The binder covers a largely helical face of an SCP2 domain-containing protein from Streptomyces. Hydrophobic side chains run along the middle of this surface, with charged residues and loops around its edges.

The target sequence is: MAGLPFELDTEVALHLVDAFLSACGDPDARKFLSPLFSEVPRGGQTLCFRSAEEPAGGFSSWLITCAPDGVQVTRNLPTTSVADATVVAAPSDLLLVVKGRLRPEKPRMTVLGSRPLLDLWLSHAIA

The starting binder, a 63-residue minibinder, is: LNSFLRKLVKLIRRVFKGDPELMKAAYDYIDDVLKKHNFKGRSAYETFDKLFDAFIEFLARNR

Modelled complex:
Amino acid sequence: MAGLPFELDTEVALHLVDAFLSACGDPDARKFLSPLFSEVPRGGQTLCFRSAEEPAGGFSSWLITCAPDGVQVTRNLPTTSVADATVVAAPSDLLLVVKGRLRPEKPRMTVLGSRPLLDLWLSHAIA
Amino acid sequence: LNSFLRKLVKLIRRVFKGDPELMKAAYDYIDDVLKKHNFKGRSAYETFDKLFDAFIEFLARNR
């Protein structure tokens, strides 16, 4: 990533976020992701990824329920959505955070709530 | 692995809709990465994760 201009079009970046998170929520991913959350309460903890920019079409926010049995993904949650941790970032930064290649830190992006939960998510990025 | 790769193929098609030359270049790049990097012993999820990284890099180069 260093040395590359990394600014994707908003629509493209958010399609990539959705595609990756959809794969994470796939039953076939469960055995690889569930160990990350083995210490999380059985009811799960929630992690919200939200784009600072709205796309013309498609999704702009995702709620990830992280539990010992894997993850579940919910898209475009209403404003009443409450999460244990929240990241709001520009689309390309959000993609990198979701992929575990960029740590969610202020002031580059909005980071709220549980840092331990965010750190668990980031640990899926092996090496 | 097949369910994850299907998702990646679908994504490539969506991103490069209407540009078959770039679509083919993307497929060829991903295939080359899969062949040149030793994914032996990696899970289907880990392989998918790294191929997804490769696609992101392809997009950054060809936007």

At the start, the binder's third helix lies across target L16, F20, A23 and F32 and forms salt bridges with target K99 and R101. Its first helix runs alongside, from target D26 and D28 to H15. Every structure and binding outcome here comes from computation, not measurement. Each step mutates the binder and compares the result with the running best, initially the starting design.

## Step 1: positions 48 and 63

Does F48->R/R63->K retain, exceed or fall short of the starting design's binding? It is predicted to fall far short, and is dropped.

Binder F48, in the third helix, rests against target F20 and A23, while binder R63, at the chain's end, hydrogen-bonds to the backbone of target E7. The variant cannot be placed reliably on the target, so its contacts are unknown. Burying a charge in a hydrophobic patch is a plausible cause, although neither mutation is tested alone.

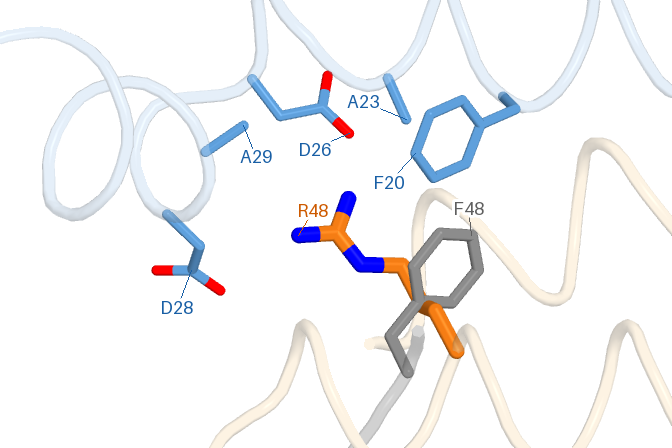
F48->R is shown with target F20, A23, D26, D28 and A29, the old side chain in gray, the new in orange and target residues in blue. Dashes in these pictures mark polar contacts in a single prediction; the text follows the consensus of the predictions, so the two can differ.

## Step 2: positions 45 and 63

If Y45->F/R63->Q were the only difference, would binding remain the same? No, it is predicted to increase, and this becomes the running best.

Binder Y45, in the third helix, sits among target C24, A29, F32 and L33. Phenylalanine keeps these neighbours and adds target F20; such nonpolar surroundings may suit a ring without a hydroxyl. Binder Q63 trades the hydrogen bond to target E7 for contact with target L8. Either mutation could supply the gain.

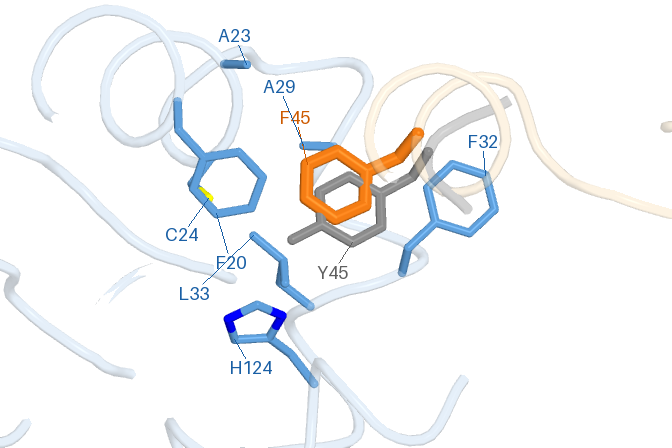
Y45->F is shown with target F20, A23, C24, A29, F32, L33 and H124.

## Step 3: position 3

Does the binder bind better with S3->R? No, predicted binding is about the same, so serine stays.

Binder S3, early in the first helix, only grazes target D26 and D28. Arginine forms a salt bridge with that D26, but at the interface's edge, competition from water may leave little net benefit.

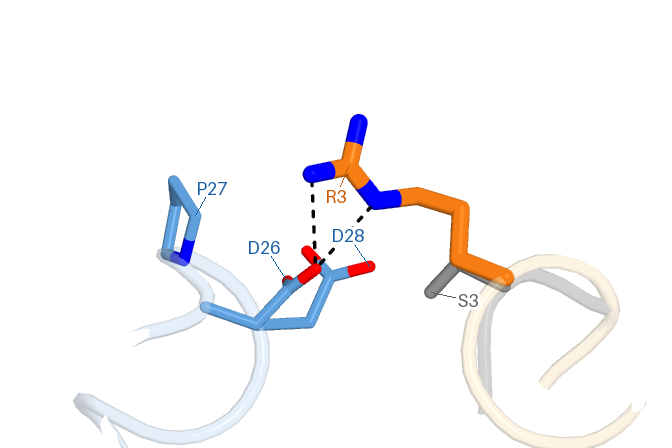
S3->R is shown with target D26, P27 and D28.

## Step 4: position 52

Does F52->H damage the interface? No, it is predicted to benefit binding, and it is carried forward.

Binder F52, midway along the third helix, lies against target L16, F20 and K99. Histidine preserves those contacts and adds hydrogen bonds to K99 and the L16 backbone. A polar ring seems to suit this spot because it can fill the space while satisfying nearby polar groups. Binder R14 also gains a salt bridge with target D18.

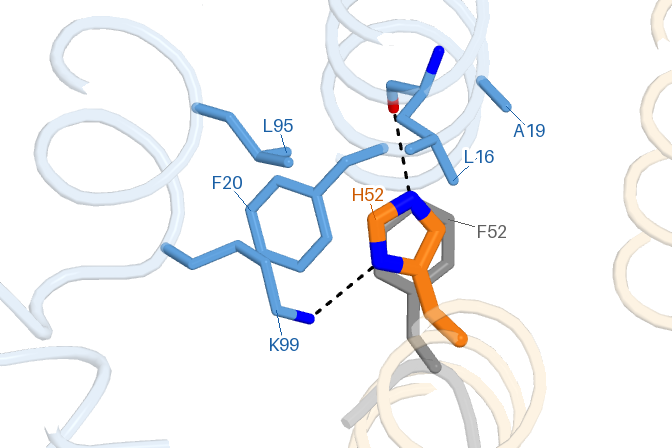
F52->H is shown with target L16, A19, F20, L95 and K99.

## Step 5: position 63

Does the Q63->Y variant bind more tightly or more loosely than the running best? More loosely, in the prediction, so glutamine stays.

In the running best, binder Q63 leans on target F6. Tyrosine finds no lasting partner, which suggests that its bulky ring settles less easily against this target loop.

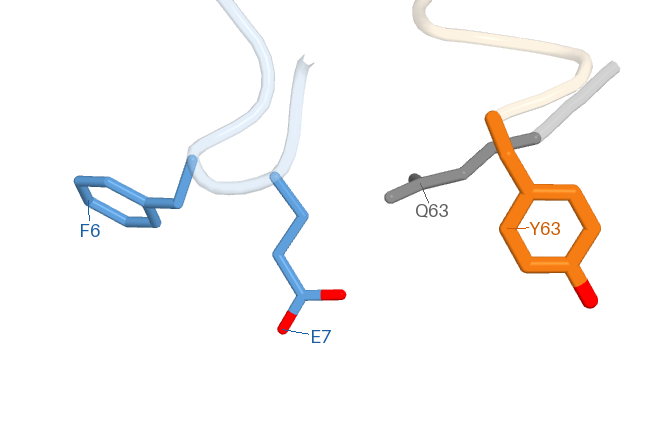
Q63->Y is shown with target F6 and E7.

## Step 6: positions 4 and 14

Does F4->Y/R14->L retain, exceed or fall short of the running best's binding? It is predicted to fall short, and is set aside.

Both positions are in the first helix. Binder F4 touches target A23, D26, D28 and A29; tyrosine hydrogen-bonds to D26 but leaves D28 and A29. Binder L14 still meets target H15 but cannot keep arginine's salt bridge with target D18. The bridge from binder K7 to target D26 also disappears. These losses may outweigh the new bond, though the blame cannot be divided.

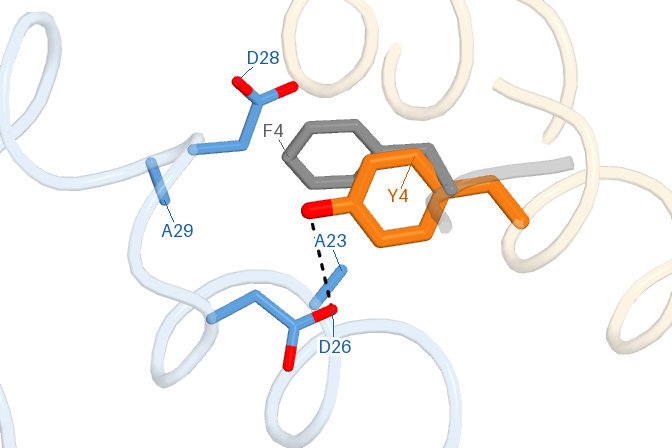
F4->Y is shown with target A23, D26, D28 and A29.

## Step 7: positions 4 and 18

With F4->L/G18->D as the only difference, would binding stay the same? No, it is expected to increase, and both mutations join the running best.

Binder L4 keeps phenylalanine's contacts with target A23, D26 and D28 but gives up A29. Binder position 18, in a loop, has no stable target contact as glycine or aspartate. Elsewhere, binder S43 reaches target F32, while a few other contacts fade. Leucine may fit this edge more comfortably, but the contacts do not clearly explain the gain or assign it to either mutation.

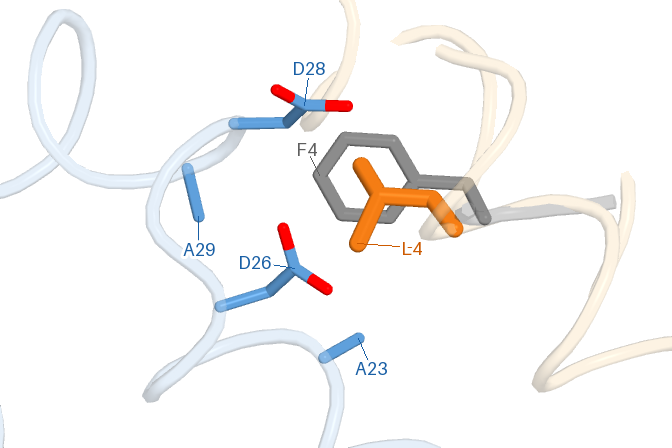
F4->L is shown with target A23, D26, D28 and A29.

## Step 8: positions 3 and 9

Is binding better with S3->R/V9->I? No, it is modelled as about the same, and neither mutation is kept.

Binder S3 now hydrogen-bonds to target D26, so arginine's salt bridge replaces an existing polar contact. Binder position 9, also in the first helix, stays off the target with either side chain. Binder K7 gains a hydrogen bond to target S22, while binder R14 loses its bridge to target D18.

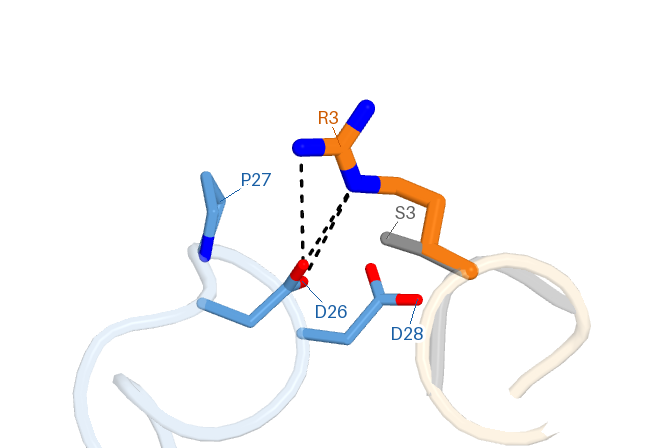
S3->R is shown with target D26, P27 and D28.

## Step 9: positions 3 and 14

Does S3->R/R14->K harm the interface? No, predicted binding holds, and the running best is unchanged.

Binder R3 again pairs with target D26. Binder K14 keeps arginine's contact with target H15 but lacks the bridge to target D18. That bridge appears dispensable, at least alongside R3, so its loss may not explain step 6.

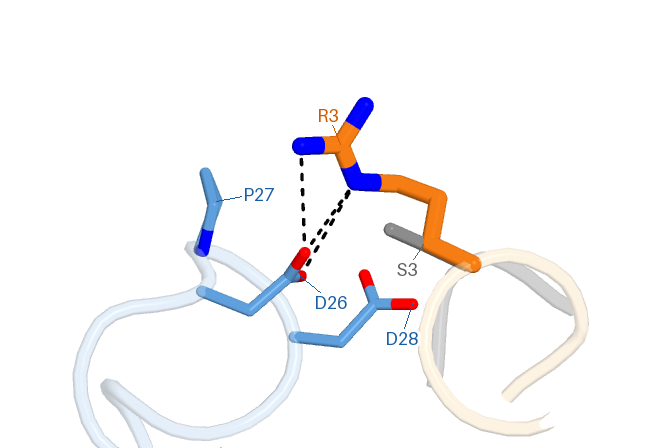
S3->R is shown with target D26, P27 and D28.

## Step 10: positions 48 and 63

Does F48->L/Q63->R make binding tighter or looser? Far looser, by prediction, and the pair is discarded.

Binder L48 touches target F20 and A23, as phenylalanine does, yet binder L4 loses target A23, D26 and D28. Binder position 63 shifts from brushing target F6 and E7 to brushing target D9 and V12. Leucine at 48 may fill the patch less well and unsettle the first helix, although the arginine could contribute.

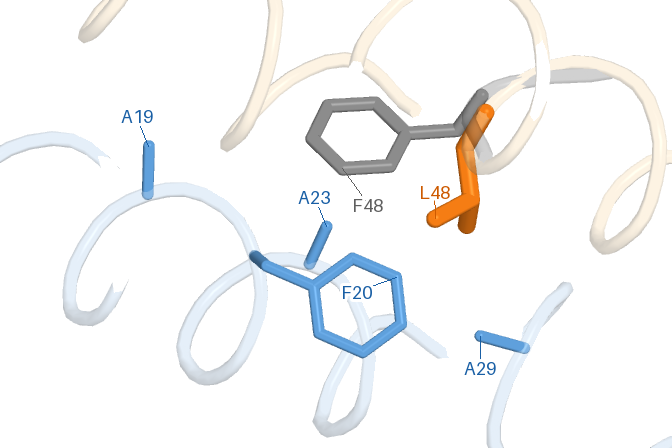
F48->L is shown with target A19, F20, A23 and A29.

## Step 11: position 60

Does A60->V retain, exceed or fall short of the running best's binding? It is predicted to retain it, and alanine stays.

Binder A60, near the end of the third helix, skims target P5. The larger valine reaches target F6, but this peripheral hydrophobic contact apparently adds little.

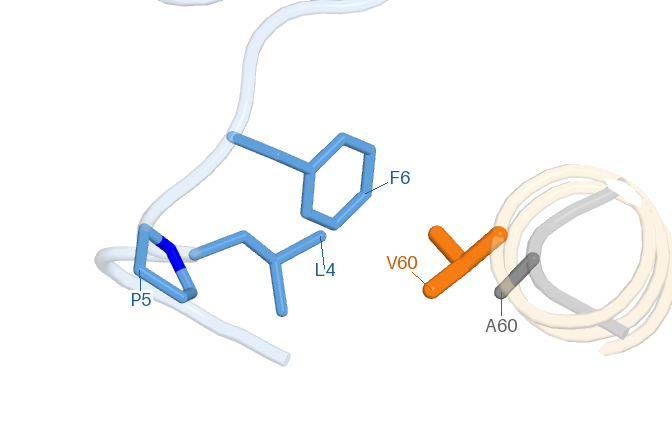
A60->V is shown with target L4, P5 and F6.

## Step 12: positions 55 and 60

Would binding stay the same with F55->Y/A60->H? No, it is computed to decrease, so both are dropped.

Binder position 55, in the third helix, contacts target L16 with either ring, and binder H60 reaches target F6 where alanine only skims P5. Placing polar groups beside hydrophobic residues may carry a cost, but the contacts reveal no clear cause.

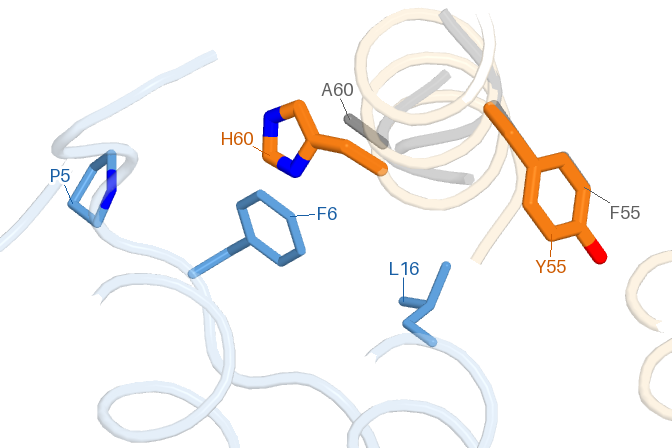
F55->Y/A60->H is shown with target P5, F6 and L16.

## Step 13: position 57

Does E57->A improve binding? No, the prediction is about the same, and glutamate stays.

Binder position 57 lies in the third helix but has no persistent target contact before or after. Its charge therefore seems unimportant to the interface.

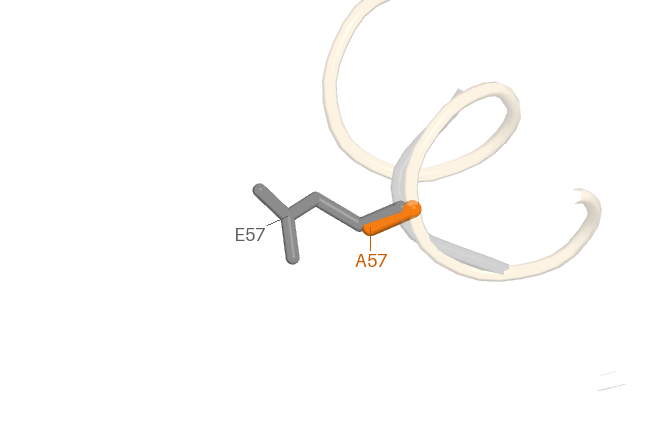
E57->A is shown, with no target residue close enough to be drawn.

## Step 14: positions 46 and 48

Does E46->L/F48->L damage the interface? Yes, predicted binding suffers greatly, and neither is kept.

Binder E46, in the third helix, touches target F32, a contact that leucine loses. Binder L48 still meets target F20 and A23, but binder L4 again pulls away from target A23 and D26. The resemblance to step 10 points toward the shared F48->L mutation, without isolating it.

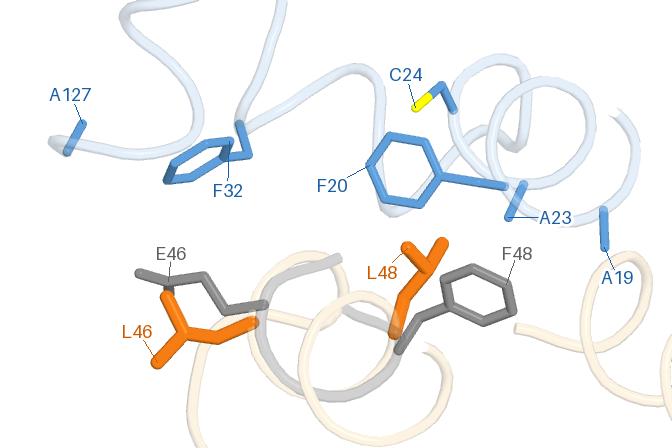
E46->L/F48->L is shown with target A19, F20, A23, C24, F32 and A127.

## Step 15: positions 36 and 60

Does K36->R/A60->V tighten or loosen binding? Neither; the variant is expected to bind about as well, and is not adopted.

Binder position 36, in the second helix, stays clear of the target as lysine or arginine. Binder V60 again reaches target F6, to as little effect as in step 11.

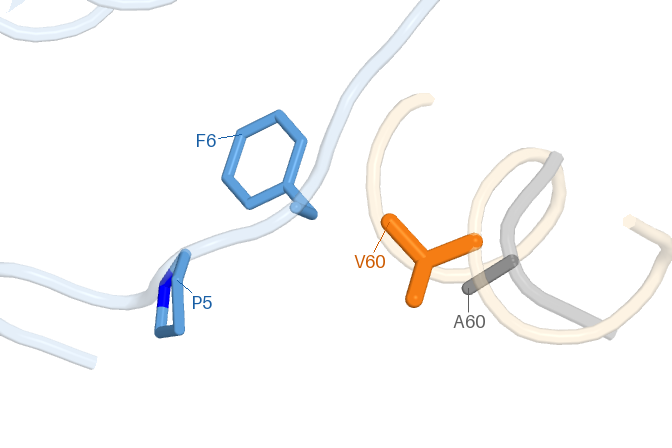
A60->V is shown with target P5 and F6.

## Step 16: positions 2 and 49

Does N2->S/D49->S retain, exceed or fall short of the running best's binding? It is predicted to retain it, and the running best stands.

Binder position 2, in the first helix, grazes target D28 either way. Binder D49, in the third, contacts target F20 and forms a salt bridge with target K99, whereas serine hardly reaches either. Binder H52 and D53 also engage that lysine in the running best, which may make this bridge expendable.

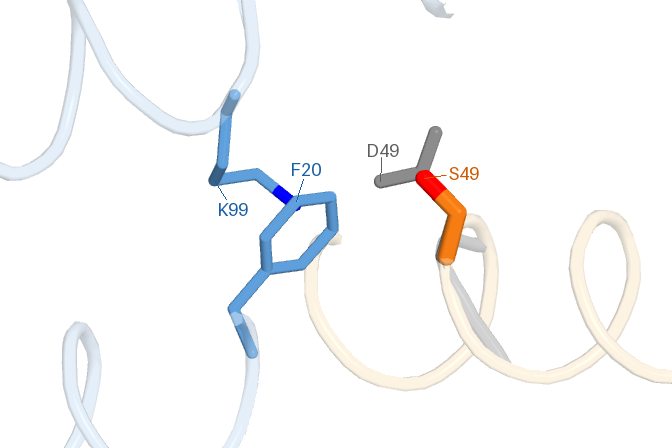
D49->S is shown with target F20 and K99.

## What this target wants

The overall best comes from step 7 and carries F4->L/G18->D/Y45->F/F52->H/R63->Q. Its modelled interface is confident, and its predicted binding is far better than the start's.

Its sequence is: LNSLLRKLVKLIRRVFKDDPELMKAAYDYIDDVLKKHNFKGRSAFETFDKLHDAFIEFLARNQ

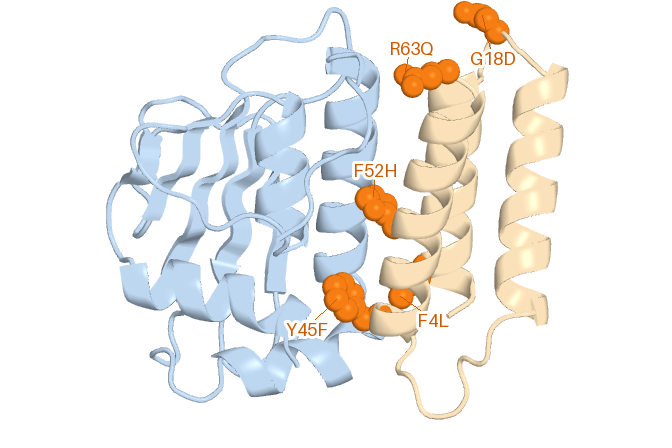
The final complex is shown with the target in pale blue, the binder in pale orange and side chains that differ from the start as orange spheres.

The predictions favor a hydrophobic centre on the binder's third helix: F45 among target F20, C24, A29, F32 and L33, and F48 against target F20 and A23. Beside these, they favor histidine at binder position 52, a ring that can hydrogen-bond to target K99 and the L16 backbone. This is the only gain traced to a single mutation.

Binder L11, F55, I56 and L59 supply hydrophobic cover for target L16. At the edges, binder K7 pairs with target D26 and binder D53 with target K99 and R101, though neither is mutated here. Binder L4, D18 and Q63, like F45, arrive in favorable pairs, so their individual worth is uncertain.

Above all, the predictions argue against replacing binder F48, since every variant that does so fares far worse, albeit always with a second mutation. They also disfavor tyrosine at binder position 63 and the pairs F4->Y/R14->L and F55->Y/A60->H. An extra salt bridge from binder position 3 or hydrophobic contact from position 60 brings no clear predicted gain, so close fit in the centre appears to matter more than added contacts at the edge.